Biochemist: The binder covers a mostly helical surface, with hydrophobic side chains bordered by acidic ones, on a VapC family toxin from a Gracilimonas type II toxin-antitoxin system.

The target is: MTGDLKVIDASLALKWAVNEEHSEEALSLLDELDVFICPEVFYLEIDAVLTKRVRIRELEAQEAKEIKNNFRALPCKLISHSQIDEIAFDLSTSFNISYFDALYLSTALKFNTVVQTADVRFFNALQNTEYKNHIEKLQGV

The starting minibinder, our first baseline, is: MKPVTARDVFSVFILLFHFVFKDGSEEVGRAALALYSDALDRARDDPKLREILKRILRKFVEKYRAQ

Computed backbone of the complex, before any changes:
């Protein structure tokens, strides 16, 4: 079935690269999904985390580069910012979610699918909205 | 003596994907299977990660044979 295309946000994807709580649940999604959908902000957020971890000496620079390269090789349908920026702006000004979170939600709306997230605050912010069925929380979070 | 990490599993996934869909050379295939075998051995005391690794390999074997 090619219809199981889901948006993965940076909070979930980073669990693939660093040993954190719920990494095993996040890794199970690599088996379940054939292709991920990613807005451009996905790569910005990942690189921001990786570079910060090098600066604070939690990660070696060579290791960070290898992780960055693996994310660039991920089978992802990349969604340009211009396709989702206006929808995301309207969502973030209408609901109490950050603009970056709104970019993920906008992507899921555009493709009539869901955001898979490990960010409980993002998940909870949508539960009393018409978008509650467009977001899923990582198992066990 | 190093335990398997989430990053090791992610690297196995990426290299298997590369082998099946990008560069199906014998060299890449041997590298992917070597990485898988090392990760599986280092996960011998972690049944959840072992199962995930095995499912990832099975997924790519099925996709390879379908080509």
């Amino acid at each position: 079935m090619t219809g199981d295309l889901k948006v993965i946000d940076a909070s979930l994807a980073l669990k693939w690269a660093v040993n954190e709580e719920h990494s095993e649940e996040a890794l199970s999604l690599l088996d379940e999904l054939d292709v991920f959908i990613c807005p451009e902000v996905f790569y910005l957020e990942i690189d921001a985390v990786l570079t910060k971890r090098v600066r604070i000496r939690e990660l070696e620079a060579q290791e960070a580069k290898e992780i960055k390269n693996n994310f660039r090789a991920l089978p992802c349908k990349l969604i340009s910012h211009s396709q989702i920026d206006e929808i995301a702006f309207d969502l973030s000004t209408s609901f109490n979610i950050s603009y970056f979170d709104a970019l993920y939600l906008s992507t899921a709306l555009k493709f009539n699918t869901v955001v898979q997230t490990a960010d409980v605050r993002f998940f909870n912010a949508l539960q009393n909205t018409e978008y509650k069925n467009h977001i899923e929380k990582l198992q066990g979070v | 003596m190093k335990p398997v990490t989430a990053r090791d599993v992610f690297s196995v996934f990426i290299l298997l994907f590369h082998f099946v869909f990008k560069d199906g050379s014998e060299e890449v295939g041997r590298a992917a299977l070597a990485l898988y075998s090392d990760a599986l051995d280092r996960a011998r005391d972690d049944p959840k990660l072992r199962e995930i690794l095995k499912r990832i390999l099975r997924k790519f074997v099925e996709k390879y044979r379908a080509q």

Structural biologist: All the structures and binding effects we discuss are computed predictions, with no laboratory measurement behind them.

Biochemist: In the first round, would the binder substitutions F to L at position 21, A to E at 31 and D to A at 41 strengthen its grip?

Structural biologist: No, the predicted grip weakens. None of these positions holds a consistent target contact before or after, so contacts don't explain it.

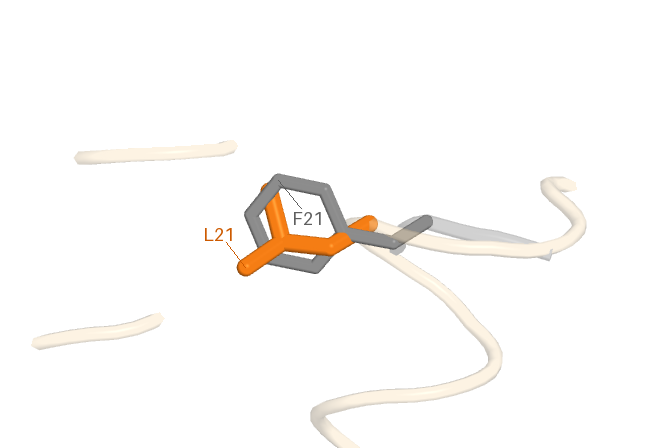
F to L at position 21, old side chain gray and new orange, with no target residue, otherwise blue, near enough to draw. Each close-up shows one of several predicted models, with close polar atoms joined by dashes; the discussion ignores those that don't recur across predictions.

Biochemist: Would it bind better or worse after F to Y at position 17, R to M at 55 and K to M at 63?

Structural biologist: Worse, the model suggests. Positions 17 and 55 keep their partners, but 63 loses its salt bridge to target D34. Binder A6 and K59 also lose hydrogen bonds, so weaker polar anchoring may be responsible.

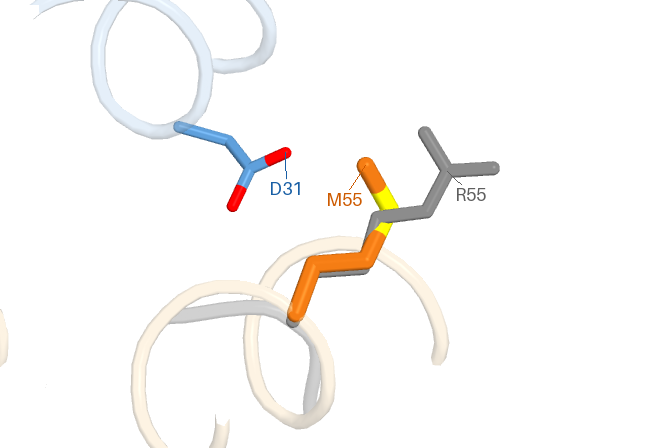
R to M at position 55, beside target D31.

Biochemist: Do R to L at position 7, F to V at 10 and K to D at 59 improve affinity?

Structural biologist: No, predicted affinity is far poorer, with no reliable placement. Valine probably cannot fill the space against target W16 and F71, while aspartate would face the target's acidic D31 and D34.

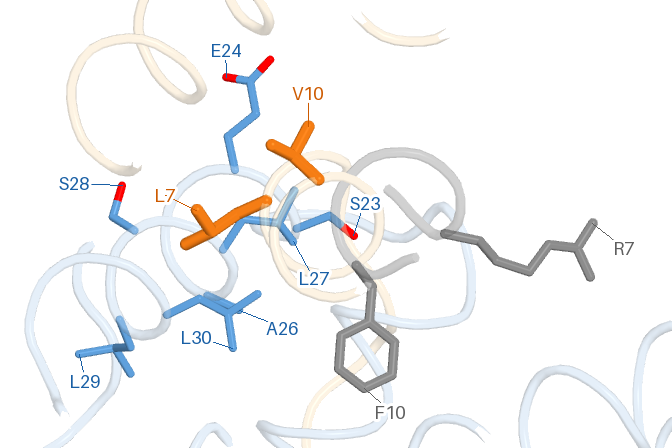
R to L at position 7 and F to V at 10, overlaid on the earlier pose, with target E24, L27 and L30.

Biochemist: Consider F to H at position 17, D to N at 46 and L to V at 49. Do they raise, lower or preserve binding?

Structural biologist: They raise predicted binding, making this the baseline. Positions 17 and 49 still touch target P75 and E24, respectively. At 46, a hydrogen bond to E24 replaces charge repulsion, a plausible cause, though not an isolated one.

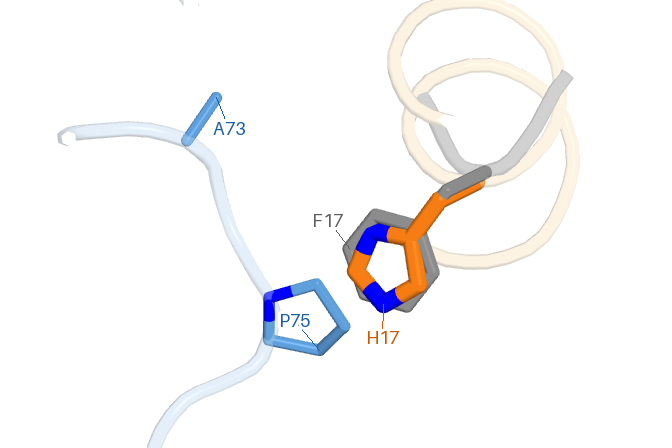
F to H at position 17, near target A73 and P75.

Biochemist: Would R to L at position 7, S to T at 11 and A to S at 43 strengthen the grip?

Structural biologist: No, predicted binding stays roughly level, so the baseline stands. Leucine gives up the salt bridge to target E63 but keeps the packing and the backbone bond to W16, suggesting that charge is dispensable. Threonine still bonds target N70.

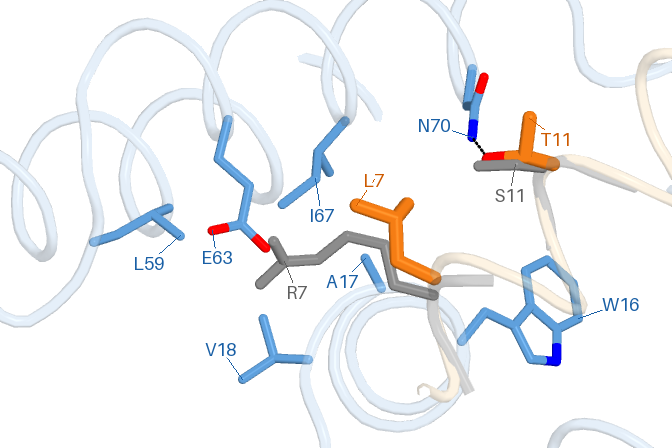
R to L at position 7 and S to T at 11, with target W16, E63 and N70.

Biochemist: Better or worse after F to Y at position 13, I to P at 14 and K to R at 59?

Structural biologist: Far worse in the prediction, which finds no convincing complex. Binder I14 normally rests against target N70, A73 and L74, and proline may disrupt both that packing and the first helix.

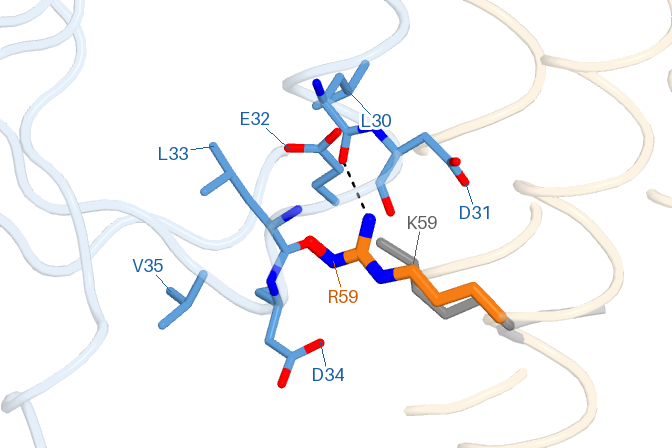
K to R at position 59, with target L30, L33 and D34.

Biochemist: Do V to N at position 9, I to F at 14 and H to L at 17 beat the baseline's affinity?

Structural biologist: No, expected affinity is much poorer and the docking uncertain. Asparagine puts a polar group where valine meets target L27, and phenylalanine may crowd the site at 14.

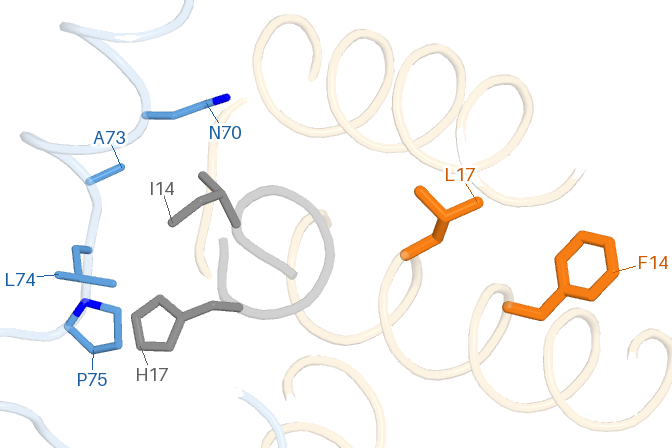
I to F at position 14 and H to L at 17, overlaid on the earlier pose, with target A73, L74 and P75.

Biochemist: Consider S to E at position 11, I to F at 52 and K to H at 59. What happens to binding?

Structural biologist: It falls sharply in the model. Position 11 loses its hydrogen bond to target N70, and 59 trades bonds to the backbone of target L30 and L33 for one to D34. Phenylalanine's broader packing apparently cannot compensate.

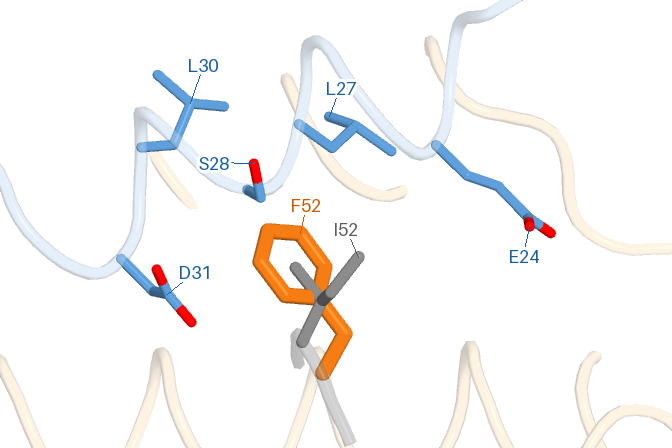
I to F at position 52, with target L27, S28 and D31.

Biochemist: Would V to A at position 9, I to Q at 14 and K to Q at 48 tighten the grip?

Structural biologist: No, the modelled grip is far weaker, without a dependable pose. A smaller residue at 9 and a polar one at 14 probably erode hydrophobic contact with target L27 and L74.

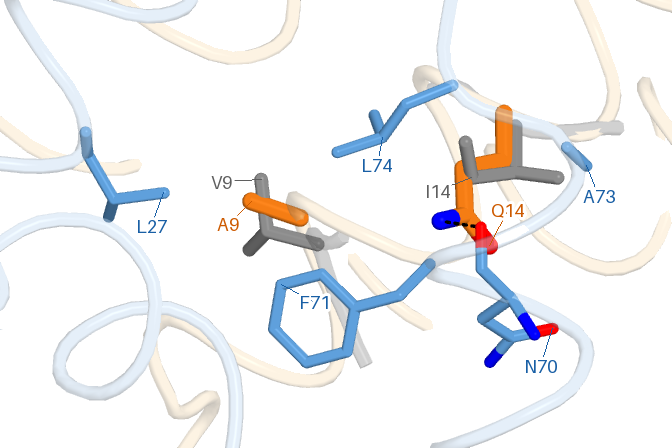
I to Q at position 14 and V to A at 9, with target L27 and L74.

Biochemist: Would it bind better or worse with R to D at position 7, I to N at 14 and K to Y at 48?

Structural biologist: Much worse, as computed, and its placement is unresolved. Aspartate could repel target E63, arginine's former partner, while 14 again loses its hydrophobic side chain.

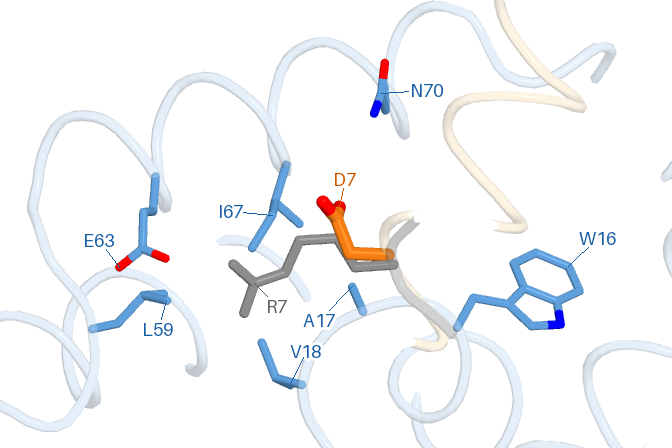
R to D at position 7, overlaid on the earlier pose, with target W16, E63 and I67.

Biochemist: Do R to L at position 7, F to Y at 13 and R to A at 50 give better affinity?

Structural biologist: No, about equal predicted affinity, so they aren't kept. Leucine loses arginine's polar bonds but still lies against target A17 and I67. Tyrosine retains target L30 and P75 and also reaches F36.

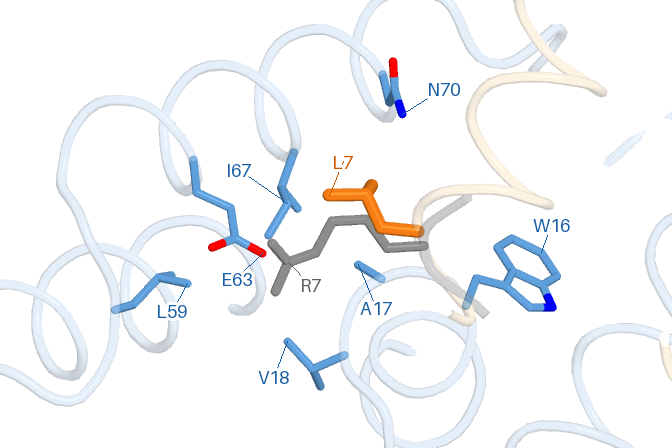
R to L at position 7, with target A17, E63 and I67.

Biochemist: Consider A to E at position 6, N to R at 46 and K to F at 59. Is binding raised, lowered or preserved?

Structural biologist: Greatly lowered in the prediction, despite wider contacts at 6 and a salt bridge from 46 to target E24. Losing the bonds from positions 59 and 7 to the target backbone may outweigh those gains.

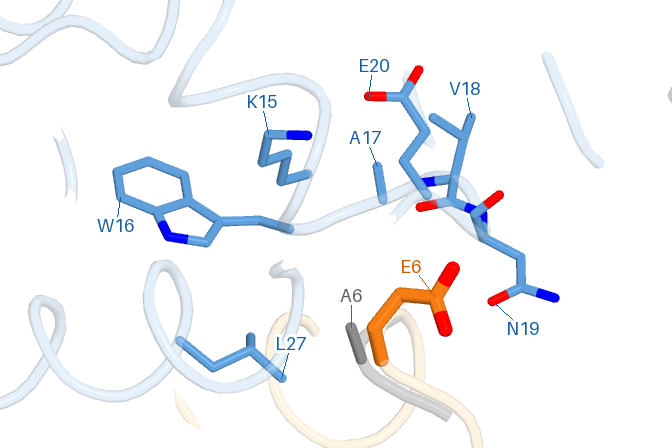
A to E at position 6, with target W16, N19 and L27.

Biochemist: Would N to I at position 46, V to A at 49 and K to L at 59 strengthen binding?

Structural biologist: No, it is predicted to weaken severely. Positions 46 and 49 largely let go of target E24. Leucine touches target D31 through L33, but its side chain cannot donate lysine's hydrogen bonds.

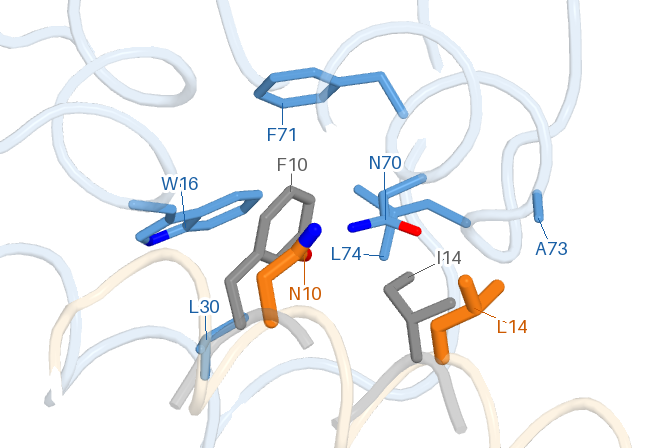
F to N at position 10 and I to L at 14, with target W16, F71 and L74.

Biochemist: That round has another just ahead of it in the sequence, on the same baseline. Would F to N at position 10, I to L at 14 and R to A at 55 bind better or worse?

Structural biologist: Far worse, by prediction, with no trustworthy arrangement. Binder F10 ordinarily nestles among target W16, L30 and F71, and binder R55 pairs with target D31. Either loss could matter, as could the altered shape at 14.

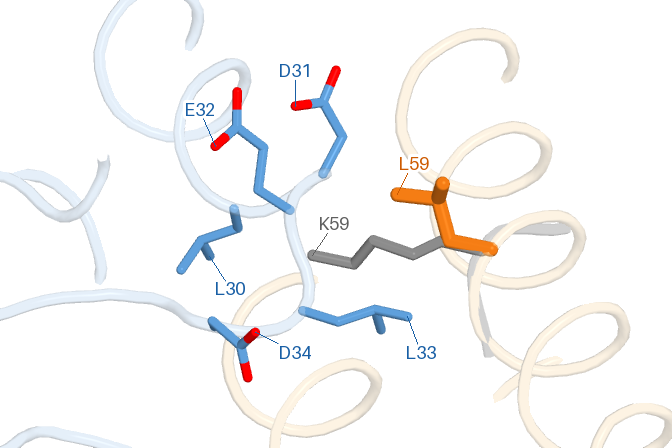
K to L at position 59, with target L30, D31 and L33.

Biochemist: Do R to N at position 7, V to K at 49 and R to A at 65 improve on the baseline's affinity?

Structural biologist: Yes, predicted affinity is better, and this becomes the baseline. Lysine reaches beyond valine's packing to form salt bridges with target E20 and E24 and a hydrogen bond to S23. Asparagine exchanges the bridge to target E63 for a bond to N70, while 65 makes no lasting contact. Either gain may contribute, although binder N46 loses its bond to target E24.

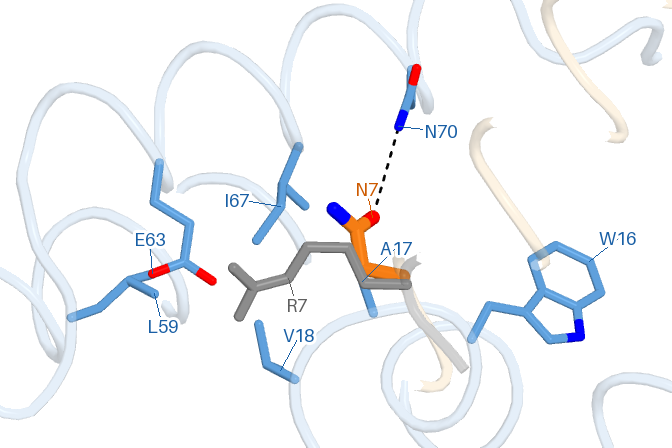
R to N at position 7, with target W16, E63 and N70.

Biochemist: Consider T to Y at position 5 and F to W at both 10 and 13. How does binding respond?

Structural biologist: Computed binding drops steeply, leaving no credible pose. Both phenylalanines fit against target L30, and tryptophans may be too bulky there.

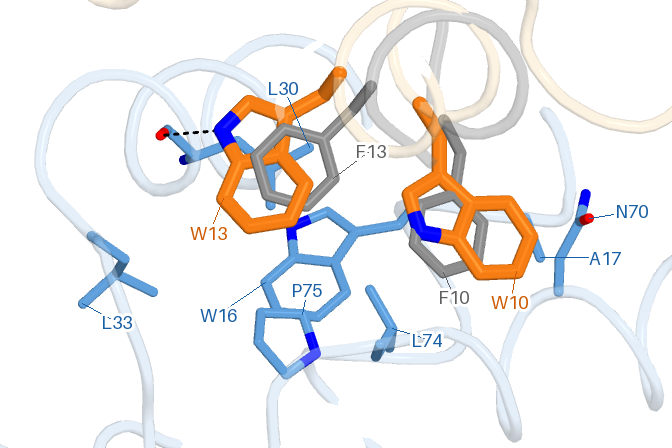
F to W at positions 10 and 13, with target W16, L30 and P75.

Biochemist: Would E to P at position 26, S to R at 37 and E to D at 51 strengthen the grip?

Structural biologist: No, the expected grip stays about the same, and the baseline remains. Neither the old nor the new residues steadily engage the target.

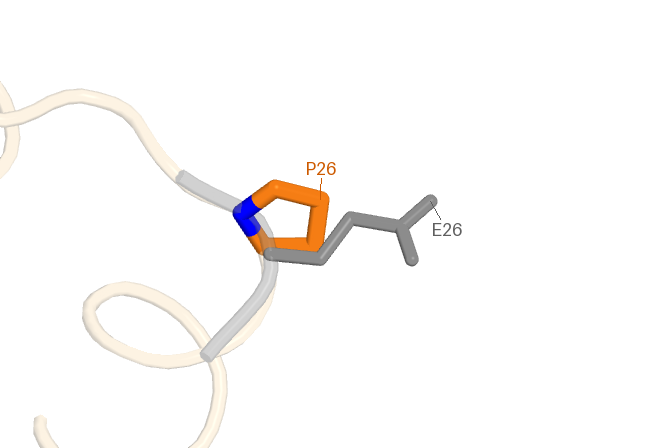
E to P at position 26, with no target residue close enough to draw.

Biochemist: Better or worse after S to T at position 11, F to Y at 13 and V to A at 61?

Structural biologist: Neither, predicted binding is similar, so we keep the baseline. Threonine preserves the bond to target N70, and tyrosine stays on target L30 while exchanging P75 for L74.

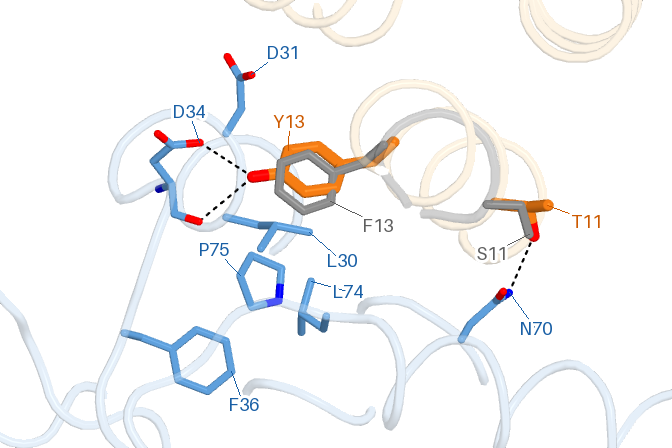
F to Y at position 13 and S to T at 11, with target L30, N70 and L74.

Biochemist: Do A to R at position 6, H to I at 17 and K to T at 49 give better affinity?

Structural biologist: No, far poorer modelled affinity. Threonine loses the bridges to target E20 and E24. Position 6 shifts from target W16 toward S23, and binder N7 loses its backbone bond to W16, perhaps because arginine crowds the site. Position 17 still meets target P75.

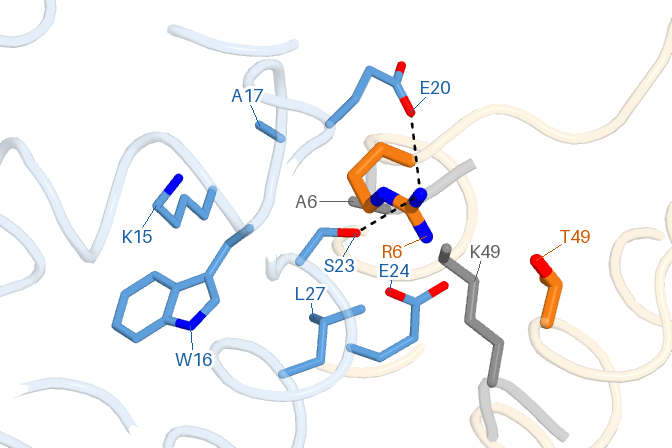
A to R at position 6 and K to T at 49, with target W16, E20, S23 and E24.

Biochemist: Which design comes out best, and what does this target want?

Structural biologist: The round fifteen design, carrying N7, H17, N46, K49 and A65, has a confidently modelled interface and is predicted to bind far better than the start.

Its sequence is: MKPVTANDVFSVFILLHHFVFKDGSEEVGRAALALYSDALDRARDNPKKREILKRILRKFVEKYAAQ

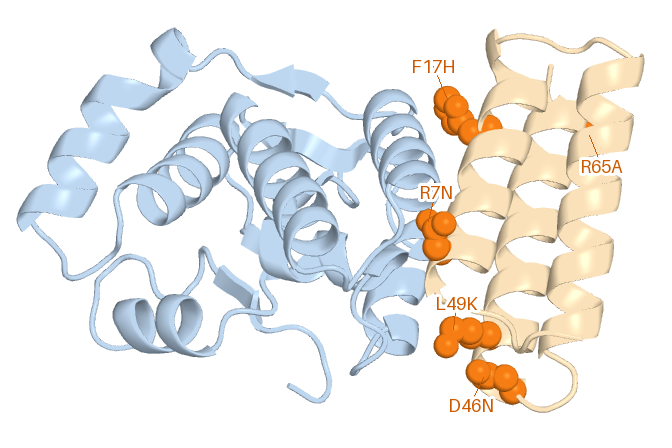
The final complex, target pale blue and binder pale orange, with side chains that differ from the start as orange spheres.

Structural biologist: The predictions favor a hydrophobic face on the binder's first helix, with V9, F10, F13 and I14 covering target W16, L27, L30, F71, L74 and P75. Tyrosine is tolerated at 13. Around that face, they favor a small residue at 6, serine or threonine at 11, and asparagine at 7, where arginine and leucine also fit.

Along the acidic edge, they favor neutral asparagine at binder position 46, lysine at 49 for target E20 and E24, arginine at 55 for D31, and lysine at 59 for the backbone of L30 and L33.

They argue against placing acids beside target acids, and against replacing binder F10, I14 or K59, since every variant doing so fares far worse. Because the substitutions come in groups, each preference remains an inference.